# Reading a nanobody interface on a Chitinophaga protein

The surface this nanobody covers is mostly loops, backed by a few strands, with exposed aromatic side chains set among charged ones. It belongs to the target, a TIGR02453 family protein from Chitinophaga.

Target sequence: MEIISLTAEEQALVVNADWLYLKNNVLQKVMALMGQLQRALETHPGTKIFPFPEHTLQAGGKISRGERYKELPYIILDYPRFFSRHNIFAFRTMFWWGHYFVATLHLAGAEKEKYSDAITSAWQQLAEHQFQVYLQEDPWHHDLENGNYKLISAIPVLEFKQLIARRSFIKLAKPYSFEEWGKIVPEVVRDYALLLQVLVNTD

Starting nanobody: QVQLQESGGGLVQPGGSLRLSCAASGSTFSDYNLGWYRQPPGKQREWVATISKDYYESYADSVKGRFAISRDNAKNTVYLQMNDLKPEDTAVYYCNAFTLSHDSWGQGTQVTVSS

Predicted complex (target, then binder):
Amino acid sequence: MEIISLTAEEQALVVNADWLYLKNNVLQKVMALMGQLQRALETHPGTKIFPFPEHTLQAGGKISRGERYKELPYIILDYPRFFSRHNIFAFRTMFWWGHYFVATLHLAGAEKEKYSDAITSAWQQLAEHQFQVYLQEDPWHHDLENGNYKLISAIPVLEFKQLIARRSFIKLAKPYSFEEWGKIVPEVVRDYALLLQVLVNTD
Amino acid sequence: QVQLQESGGGLVQPGGSLRLSCAASGSTFSDYNLGWYRQPPGKQREWVATISKDYYESYADSVKGRFAISRDNAKNTVYLQMNDLKPEDTAVYYCNAFTLSHDSWGQGTQVTVSS
């Protein structure tokens, strides 16, 4: 019979309960941060005037969590959120253990077509604010690595226009470093407001 | 964990149709996003289509208009209807069920399109 044993490194880890208590405390603080963020997004003046798809705001926010996105814990706030068979308008804020917070605007179907020209026209503004655009054909990756996203400042405007035109969806994302922890909520709210303003600009 | 089993592959002439099925067991099916991938001979696995837990459908450009994904939560089954098949569609087709935390794959079913 094969004996299941721990390596020395695993043995040292399994007896370290203090780390696990600290991890749980951090996750509880992230849950609270997501609650604060949801309230800030809900009450922002831009939220009240932006023409979201019908019933979007009545759906409220959704906070979810898991332990194993690419083996690491995560916590997600989705607000505003509109999902249907053919259309998406969603703003997602994700905490990913060991990596970053990332805010993502996801538009698909009619919502993507509705706002494509506004986003293309805003290339300079999005580039200046360090937004990234999703590159893959498959829309379901959430990490910024592995060729999934690229800084808009690194994409010529004509290439950006072509990317937007050929996809049935748009994902725009921006990471927030854990080193700026106290500023994450106001910065996400500021960037959310910027994105809403980009979308209403029909130039 | 969800366990996945594909069926419905086979040999078909160009222009023909096939319907792939993928039956799931184990976990709550309705919580998963469901997809189809394929691996052509000598190439890397590539994404084909996804239907989300909220029923949002997405397709690779190479199959849009020809393939249709659907799900039946009562039967714990996801389907891929493949129409107007071309030799380039020849591949092993894999069913995938995923959430942010989970990622499960079937064993694959061979689709061969040849004249």
């Amino acid at each position: 019979m094969e004996i299941i044993s721990l390596t020395a490194e695993e043995q040292a880890l399994v007896v370290n309960a203090d780390w696990l208590y600290l991890k749980n405390n951090v996750l509880q603080k992230v849950m609270a941060l997501m609650g604060q963020l949801q309230r800030a997004l809900e009450t922002h003046p831009g939220t009240k005037i932006f023409p979201f798809p019908e019933h979007t705001l009545q759906a409220g926010g959704k906070i979810s969590r898991g332990e194993r996105y690419k083996e690491l814990p995560y916590i997600i706030l989705d607000y505003p959120r509109f999902f249907s068979r053919h259309n998406i308008f969603a703003f997602r804020t994700m905490f990913w253990w060991g990596h970053y917070f990332v805010a993502t605007l996801h538009l698909a179907g009619a919502e993507k077509e509705k706002y494509s020209d506004a986003i293309t026209s805003a290339w300079q503004q999005l580039a200046e604010h360090q937004f990234q655009v999703y590159l893959q054909e498959d829309p379901w990756h959430h990490d910024l690595e592995n060729g999934n996203y690229k800084l808009i400042s690194a994409i010529p405007v004509l290439e950006f226009k072509q990317l937007i035109a050929r996809r049935s969806f748009i994902k725009l994302a921006k990471p927030y470093s854990f080193e700026e922890w106290g500023k994450i909520v106001p910065e996400v709210v500021r960037d959310y407001a910027l994105l809403l303003q980009v979308l209403v600009n029909t130039d | 964990q969800v366990q996945l089993q594909e069926s419905g592959g086979g040999l078909v002439q160009p222009g023909g149709s096939l319907r792939l099925s993928c039956a799931a067991s184990g976990s709550t099916f309705s919580d998963y996003n469901l997809g189809w991938y394929r691996q052509p001979p000598g190439k890397q696995r590539e994404w084909v289509a996804t239907i989300s837990k909220d029923y949002y459908e997405s397709y690779a450009d190479s199959v849009k208009g020809r393939f249709a994904i659907s799900r039946d939560n009562a039967k714990n089954t996801v389907y891929l209807q493949m129409n107007d098949l071309k030799p380039e569609d020849t591949a092993v087709y894999y069913c995938n069920a995923f959430t942010l935390s989970h990622d499960s794959w079937g064993q694959g079913t061979q689709v061969t399109v040849s004249s």

Numbering runs sequentially along each chain rather than following an antibody scheme. All structures and binding effects here come from computer prediction, not from experiments.

At the start, the nanobody's CDR2 loop lies along target F83 to I88 and beside target W140. Its framework meets target E137 to P139, while CDR3 reaches target Y69, Y74, I76 and H142. Each mutant is built on and compared with the template, the best design so far. Changes always refer to the nanobody.

## CDR2 beside target W140 and F83

S52F, in CDR2, underperforms badly in silico. The original serine rests against target W140, and with phenylalanine the model cannot place the nanobody reliably. A rigid ring may be hard to fit here.

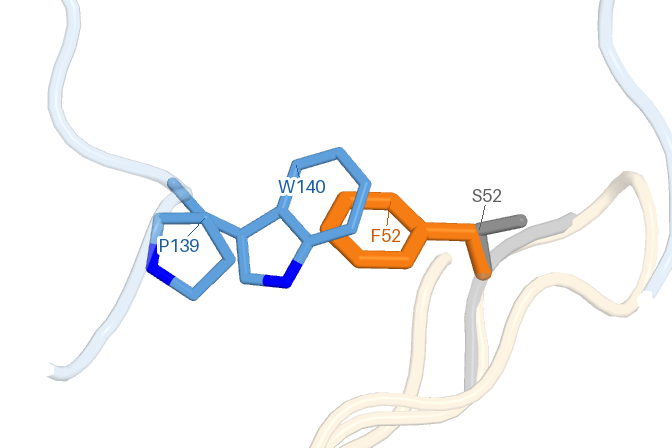
S52F laid onto the earlier pose near target P139 and W140, with the old side chain gray, the new one orange and target residues blue. In every panel, a dashed line is a polar contact in that particular model; some don't hold up in repeat predictions, and the text doesn't count them.

With Y56K, also in CDR2, predicted affinity decreases sharply. The tyrosine spans target R85 to I88, A108 and W140, whereas the lysine mutant has no dependable binding mode. Bringing a positive charge near target R85 could be part of the cost.

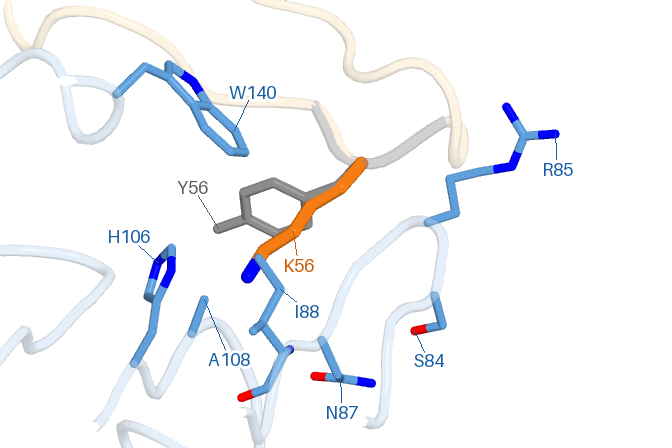
Y56K laid onto the earlier pose, with target S84, R85, N87, I88 and W140.

S52E is far inferior by the score. The serine's contact with target W140 gives way to an uncertain complex, perhaps because a carboxylate is poorly suited to lying against that ring.

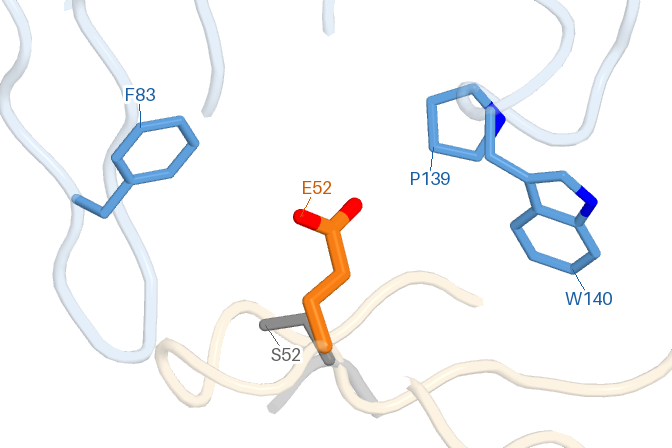
S52E with target F83, P139 and W140.

Pairing D54K with Y56F makes predicted affinity much lower. Nanobody D54 normally leans on target F83, but the mutant's placement is unresolved. Either the charge reversal or the loss of the tyrosine hydroxyl could be responsible.

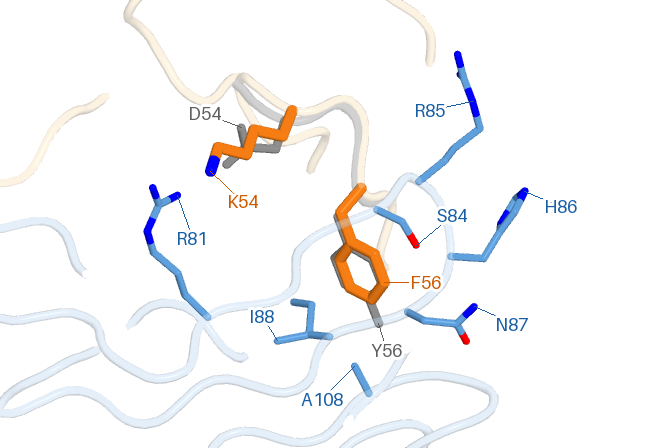
D54K and Y56F laid onto the earlier pose, with target R81, S84, R85, H86 and I88.

## CDR2 and the CDR3 tip at target Y74

The mutant with D54E and S101D outperforms the template in silico and replaces it. Glutamate 54 keeps the contact with target F83. In CDR3, aspartate 101 retains the serine's hydrogen bond to target Y74, meets G66 and adds hydrogen bonds to the backbone of E67 and R68. Carboxylates are good partners for backbone NH groups, a plausible source of the gain, though neither change is tested alone.

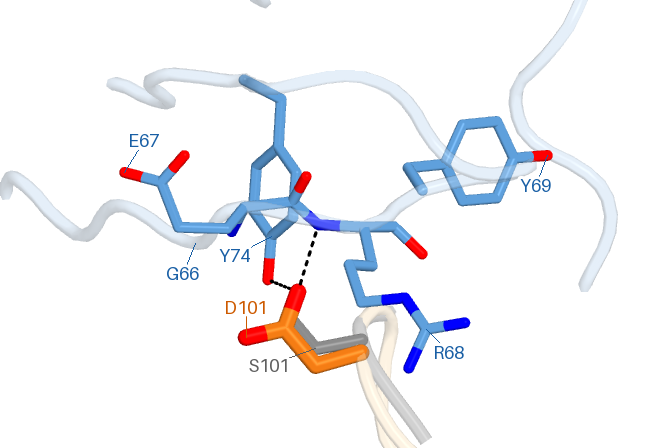
S101D with target G66, E67, R68, Y69 and Y74.

Predicted affinity falls steeply with Y56M and E57R. In the template, Y56 covers target H86, I88, A108 and W140, while E57 holds target R85 through a salt bridge and a backbone-to-backbone hydrogen bond. No trustworthy complex emerges for the mutant. Arginine facing arginine may repel, but the lost ring could also matter.

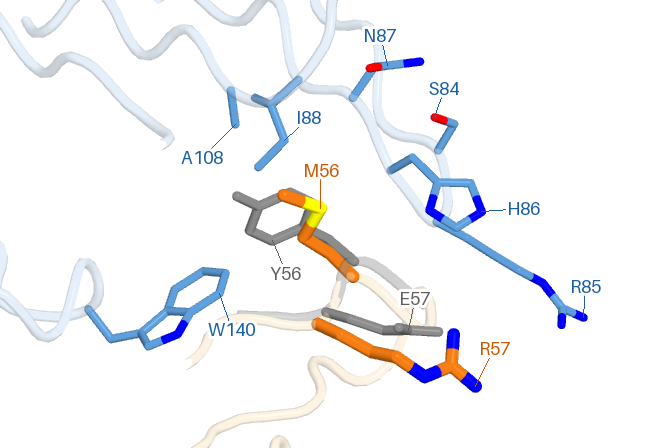
Y56M and E57R with target R85, H86, I88 and W140.

L100M, in CDR3, is superior by the score and becomes the template. Leucine sits among target Y69, Y74 and H142, and methionine keeps these neighbours while also reaching target M94. Its longer, flexible side chain probably fits this largely aromatic patch more closely.

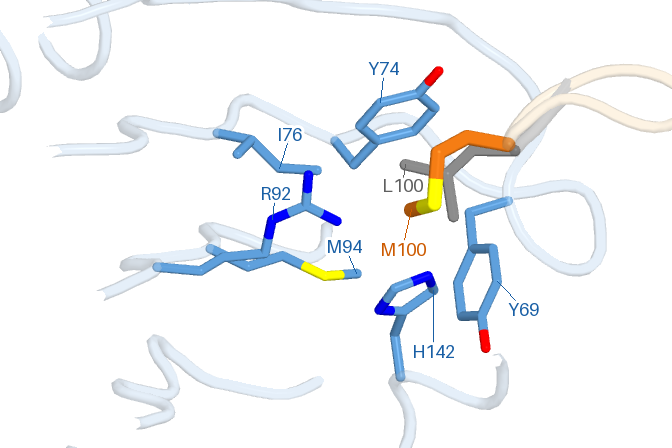
L100M with target Y69, Y74, I76, M94 and H142.

D101T lowers predicted affinity by a wide margin. The aspartate's hydrogen bonds to target Y74 and the R68 backbone give way to a complex the model cannot settle. Lost charge seems an incomplete explanation, since serine served here earlier, so threonine's branched shape may also fit poorly.

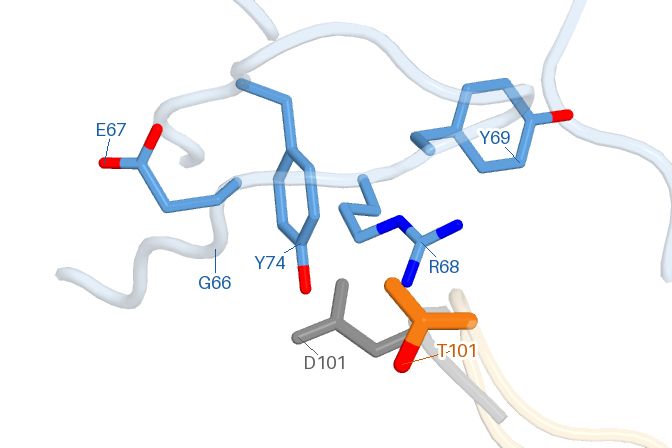
D101T with target G66, E67, R68, Y69 and Y74.

## Around target R85 and W140

Together, Y55T and E57M underperform in silico. CDR2 position 55 only grazes the target with either side chain. Methionine 57 still lies against target R85 and keeps the backbone hydrogen bond, but it cannot form the salt bridge, which is the likelier cause of the decline.

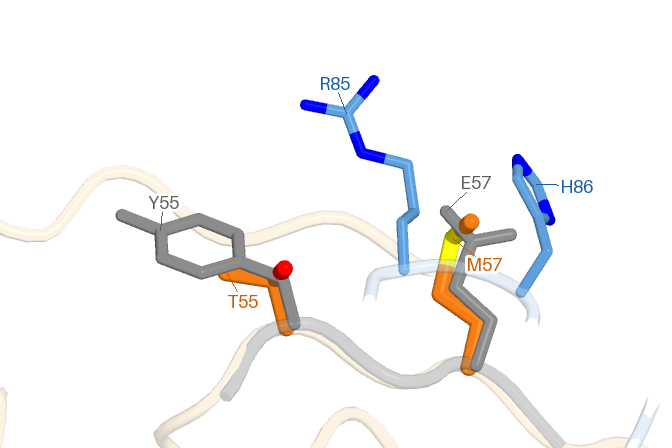
Y55T and E57M with target R85 and H86.

For Y56H with F98E, predicted affinity is far lower. Both original rings, Y56 in CDR2 and F98 in CDR3, touch target W140, and the mutant has no convincing docked position. Making both more polar may strip the tryptophan of its nonpolar cover.

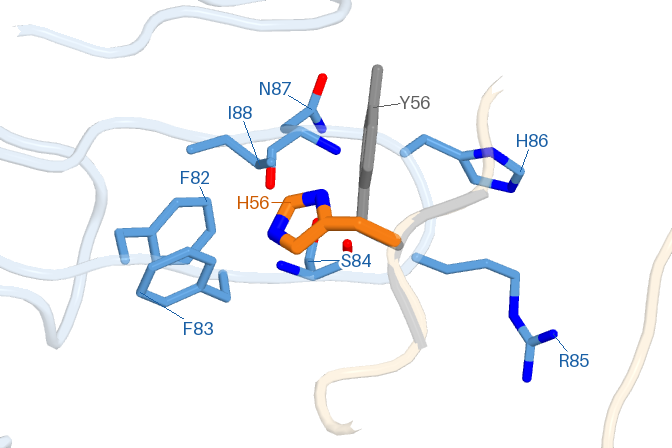
Y56H laid onto the earlier pose, with target F83, S84, R85, H86 and I88.

Y55F plus Y56I is inferior by the score. Position 55 stays peripheral. Isoleucine 56 keeps target I88 but trades H86, A108 and W140 for F83, S84 and R85. Nanobody E57 and D101 gain contacts with target H86 and R68, respectively. However, nanobody S58 loses its hold on target P139 and W140, and D61 loses packing against target E137, which may outweigh those gains.

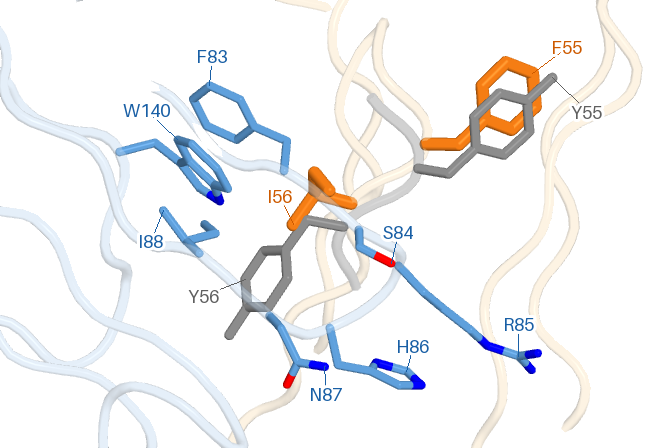
Y55F and Y56I with target F83, S84, R85, H86, I88 and W140.

Predicted affinity decreases with Y55L and F98H. Leucine, like tyrosine, just brushes target S84 and R85. Histidine 98 makes only slight contact with target W140, where phenylalanine lay firmly, suggesting that this site prefers the more hydrophobic ring.

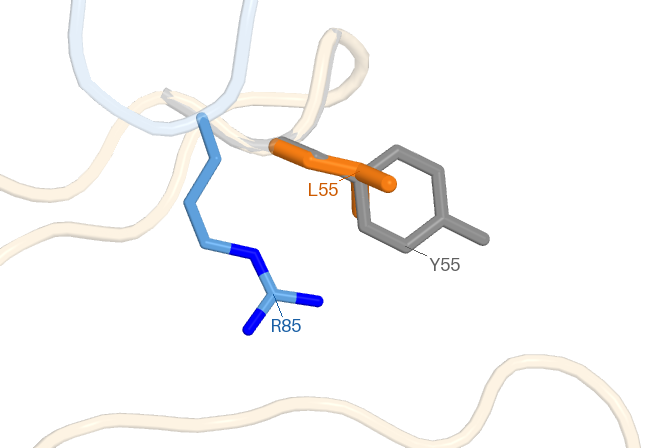
Y55L with target R85.

S52R with E54N leaves predicted affinity about level, so the template stays. Arginine keeps the contact with target W140, while asparagine 54 hardly reaches target F83. Nanobody D101 gains contact with target R68, and S58 loses target P139. Size alone therefore seems not to explain the earlier results at 52. Arginine's flexibility and its ability to lie against aromatic rings may set it apart, although the paired changes could mask each other.

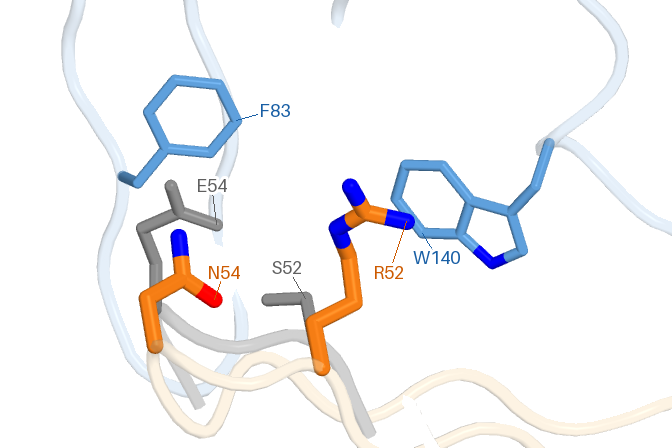
S52R and E54N with target F83 and W140.

Y55E is roughly tied with the template by the score and is not kept. Glutamate turns a glancing contact into a salt bridge with target R85. The bridge may add little because it lies at the edge of the interface and nanobody E57 already pairs with that arginine.

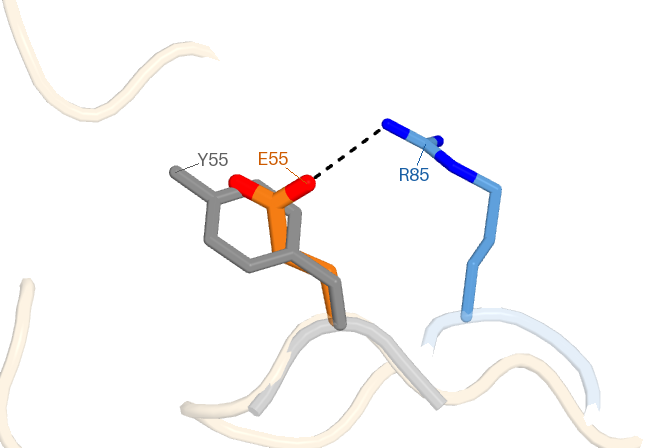
Y55E with target R85.

Combining Y55Q and Y56T increases predicted affinity, and this mutant becomes the template. Glutamine 55 stays on the fringe. Threonine 56 gives up target A108 and W140, keeps H86 and I88, and forms a hydrogen bond to the target S84 backbone. The bond from nanobody S58 to target W140 and the packing of D61 against target E137 disappear, as they did with isoleucine. Threonine's hydroxyl may be what compensates, though glutamine's share cannot be separated.

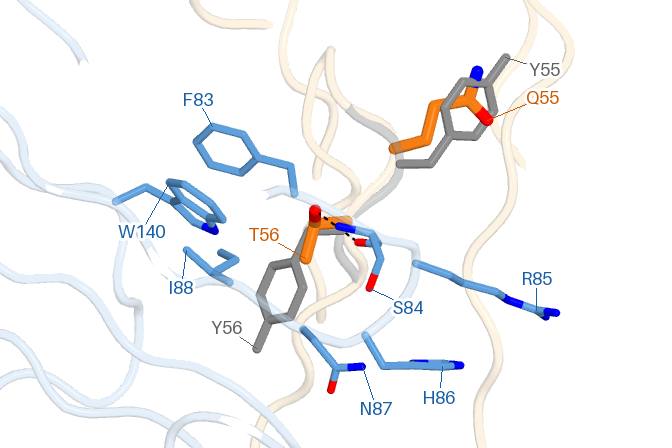
Y55Q and Y56T with target F83, S84, R85, H86, I88 and W140.

E57T with D101G underperforms severely in silico. It removes the carboxylate that pairs with target R85 and the one that bonds to target Y74 and the R68 backbone, and the nanobody's position becomes uncertain. Either loss could contribute.

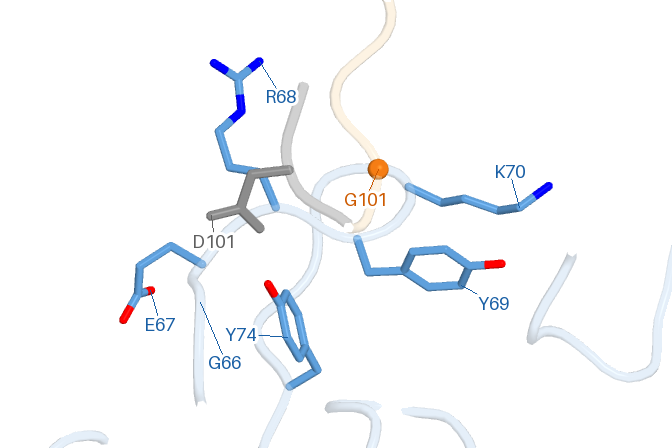
D101G laid onto the earlier pose, with target G66, E67, R68, Y69 and Y74.

## The whole interface

The best design carries D54E, Y55Q, Y56T, L100M and S101D. Its predicted affinity is much higher than that of the starting nanobody, though the modelled interface is only moderately confident.

Final nanobody: QVQLQESGGGLVQPGGSLRLSCAASGSTFSDYNLGWYRQPPGKQREWVATISKEQTESYADSVKGRFAISRDNAKNTVYLQMNDLKPEDTAVYYCNAFTMDHDSWGQGTQVTVSS

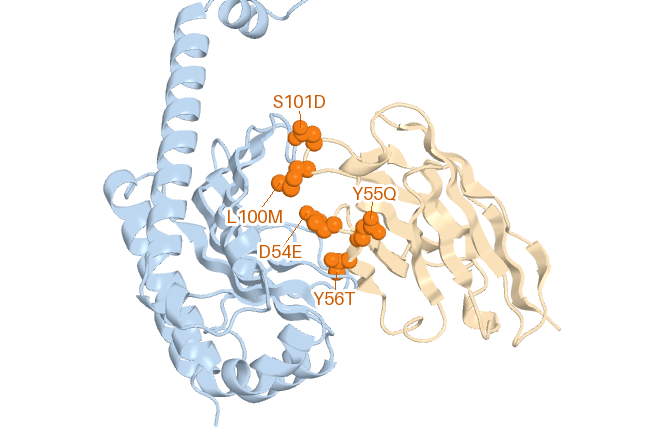
The final complex, with the target pale blue, the nanobody pale orange and the changed side chains as orange spheres.

In CDR3, the predictions favor aspartate at 101 for target Y74 and the R68 backbone, and a hydrophobic ring at 98 against target W140. They prefer methionine at 100, among target Y69, Y74, I76 and H142, although its contact with M94 is absent from the final model.

In CDR2, they favor glutamate at 57 opposite target R85 and, alongside Q55, threonine at 56 to reach the target S84 backbone. Serine 52 suits target W140, glutamate 54 maintains contact with target F83, and position 55 appears to contribute little directly. Framework Y37, W47 and D61 meet target E137 to P139, but are never varied.

The computed results argue against phenylalanine or glutamate at 52, lysine at 56 and threonine at 101. With less certainty, because those changes come in pairs, they also discourage removing the acid at 57 or making position 98 polar.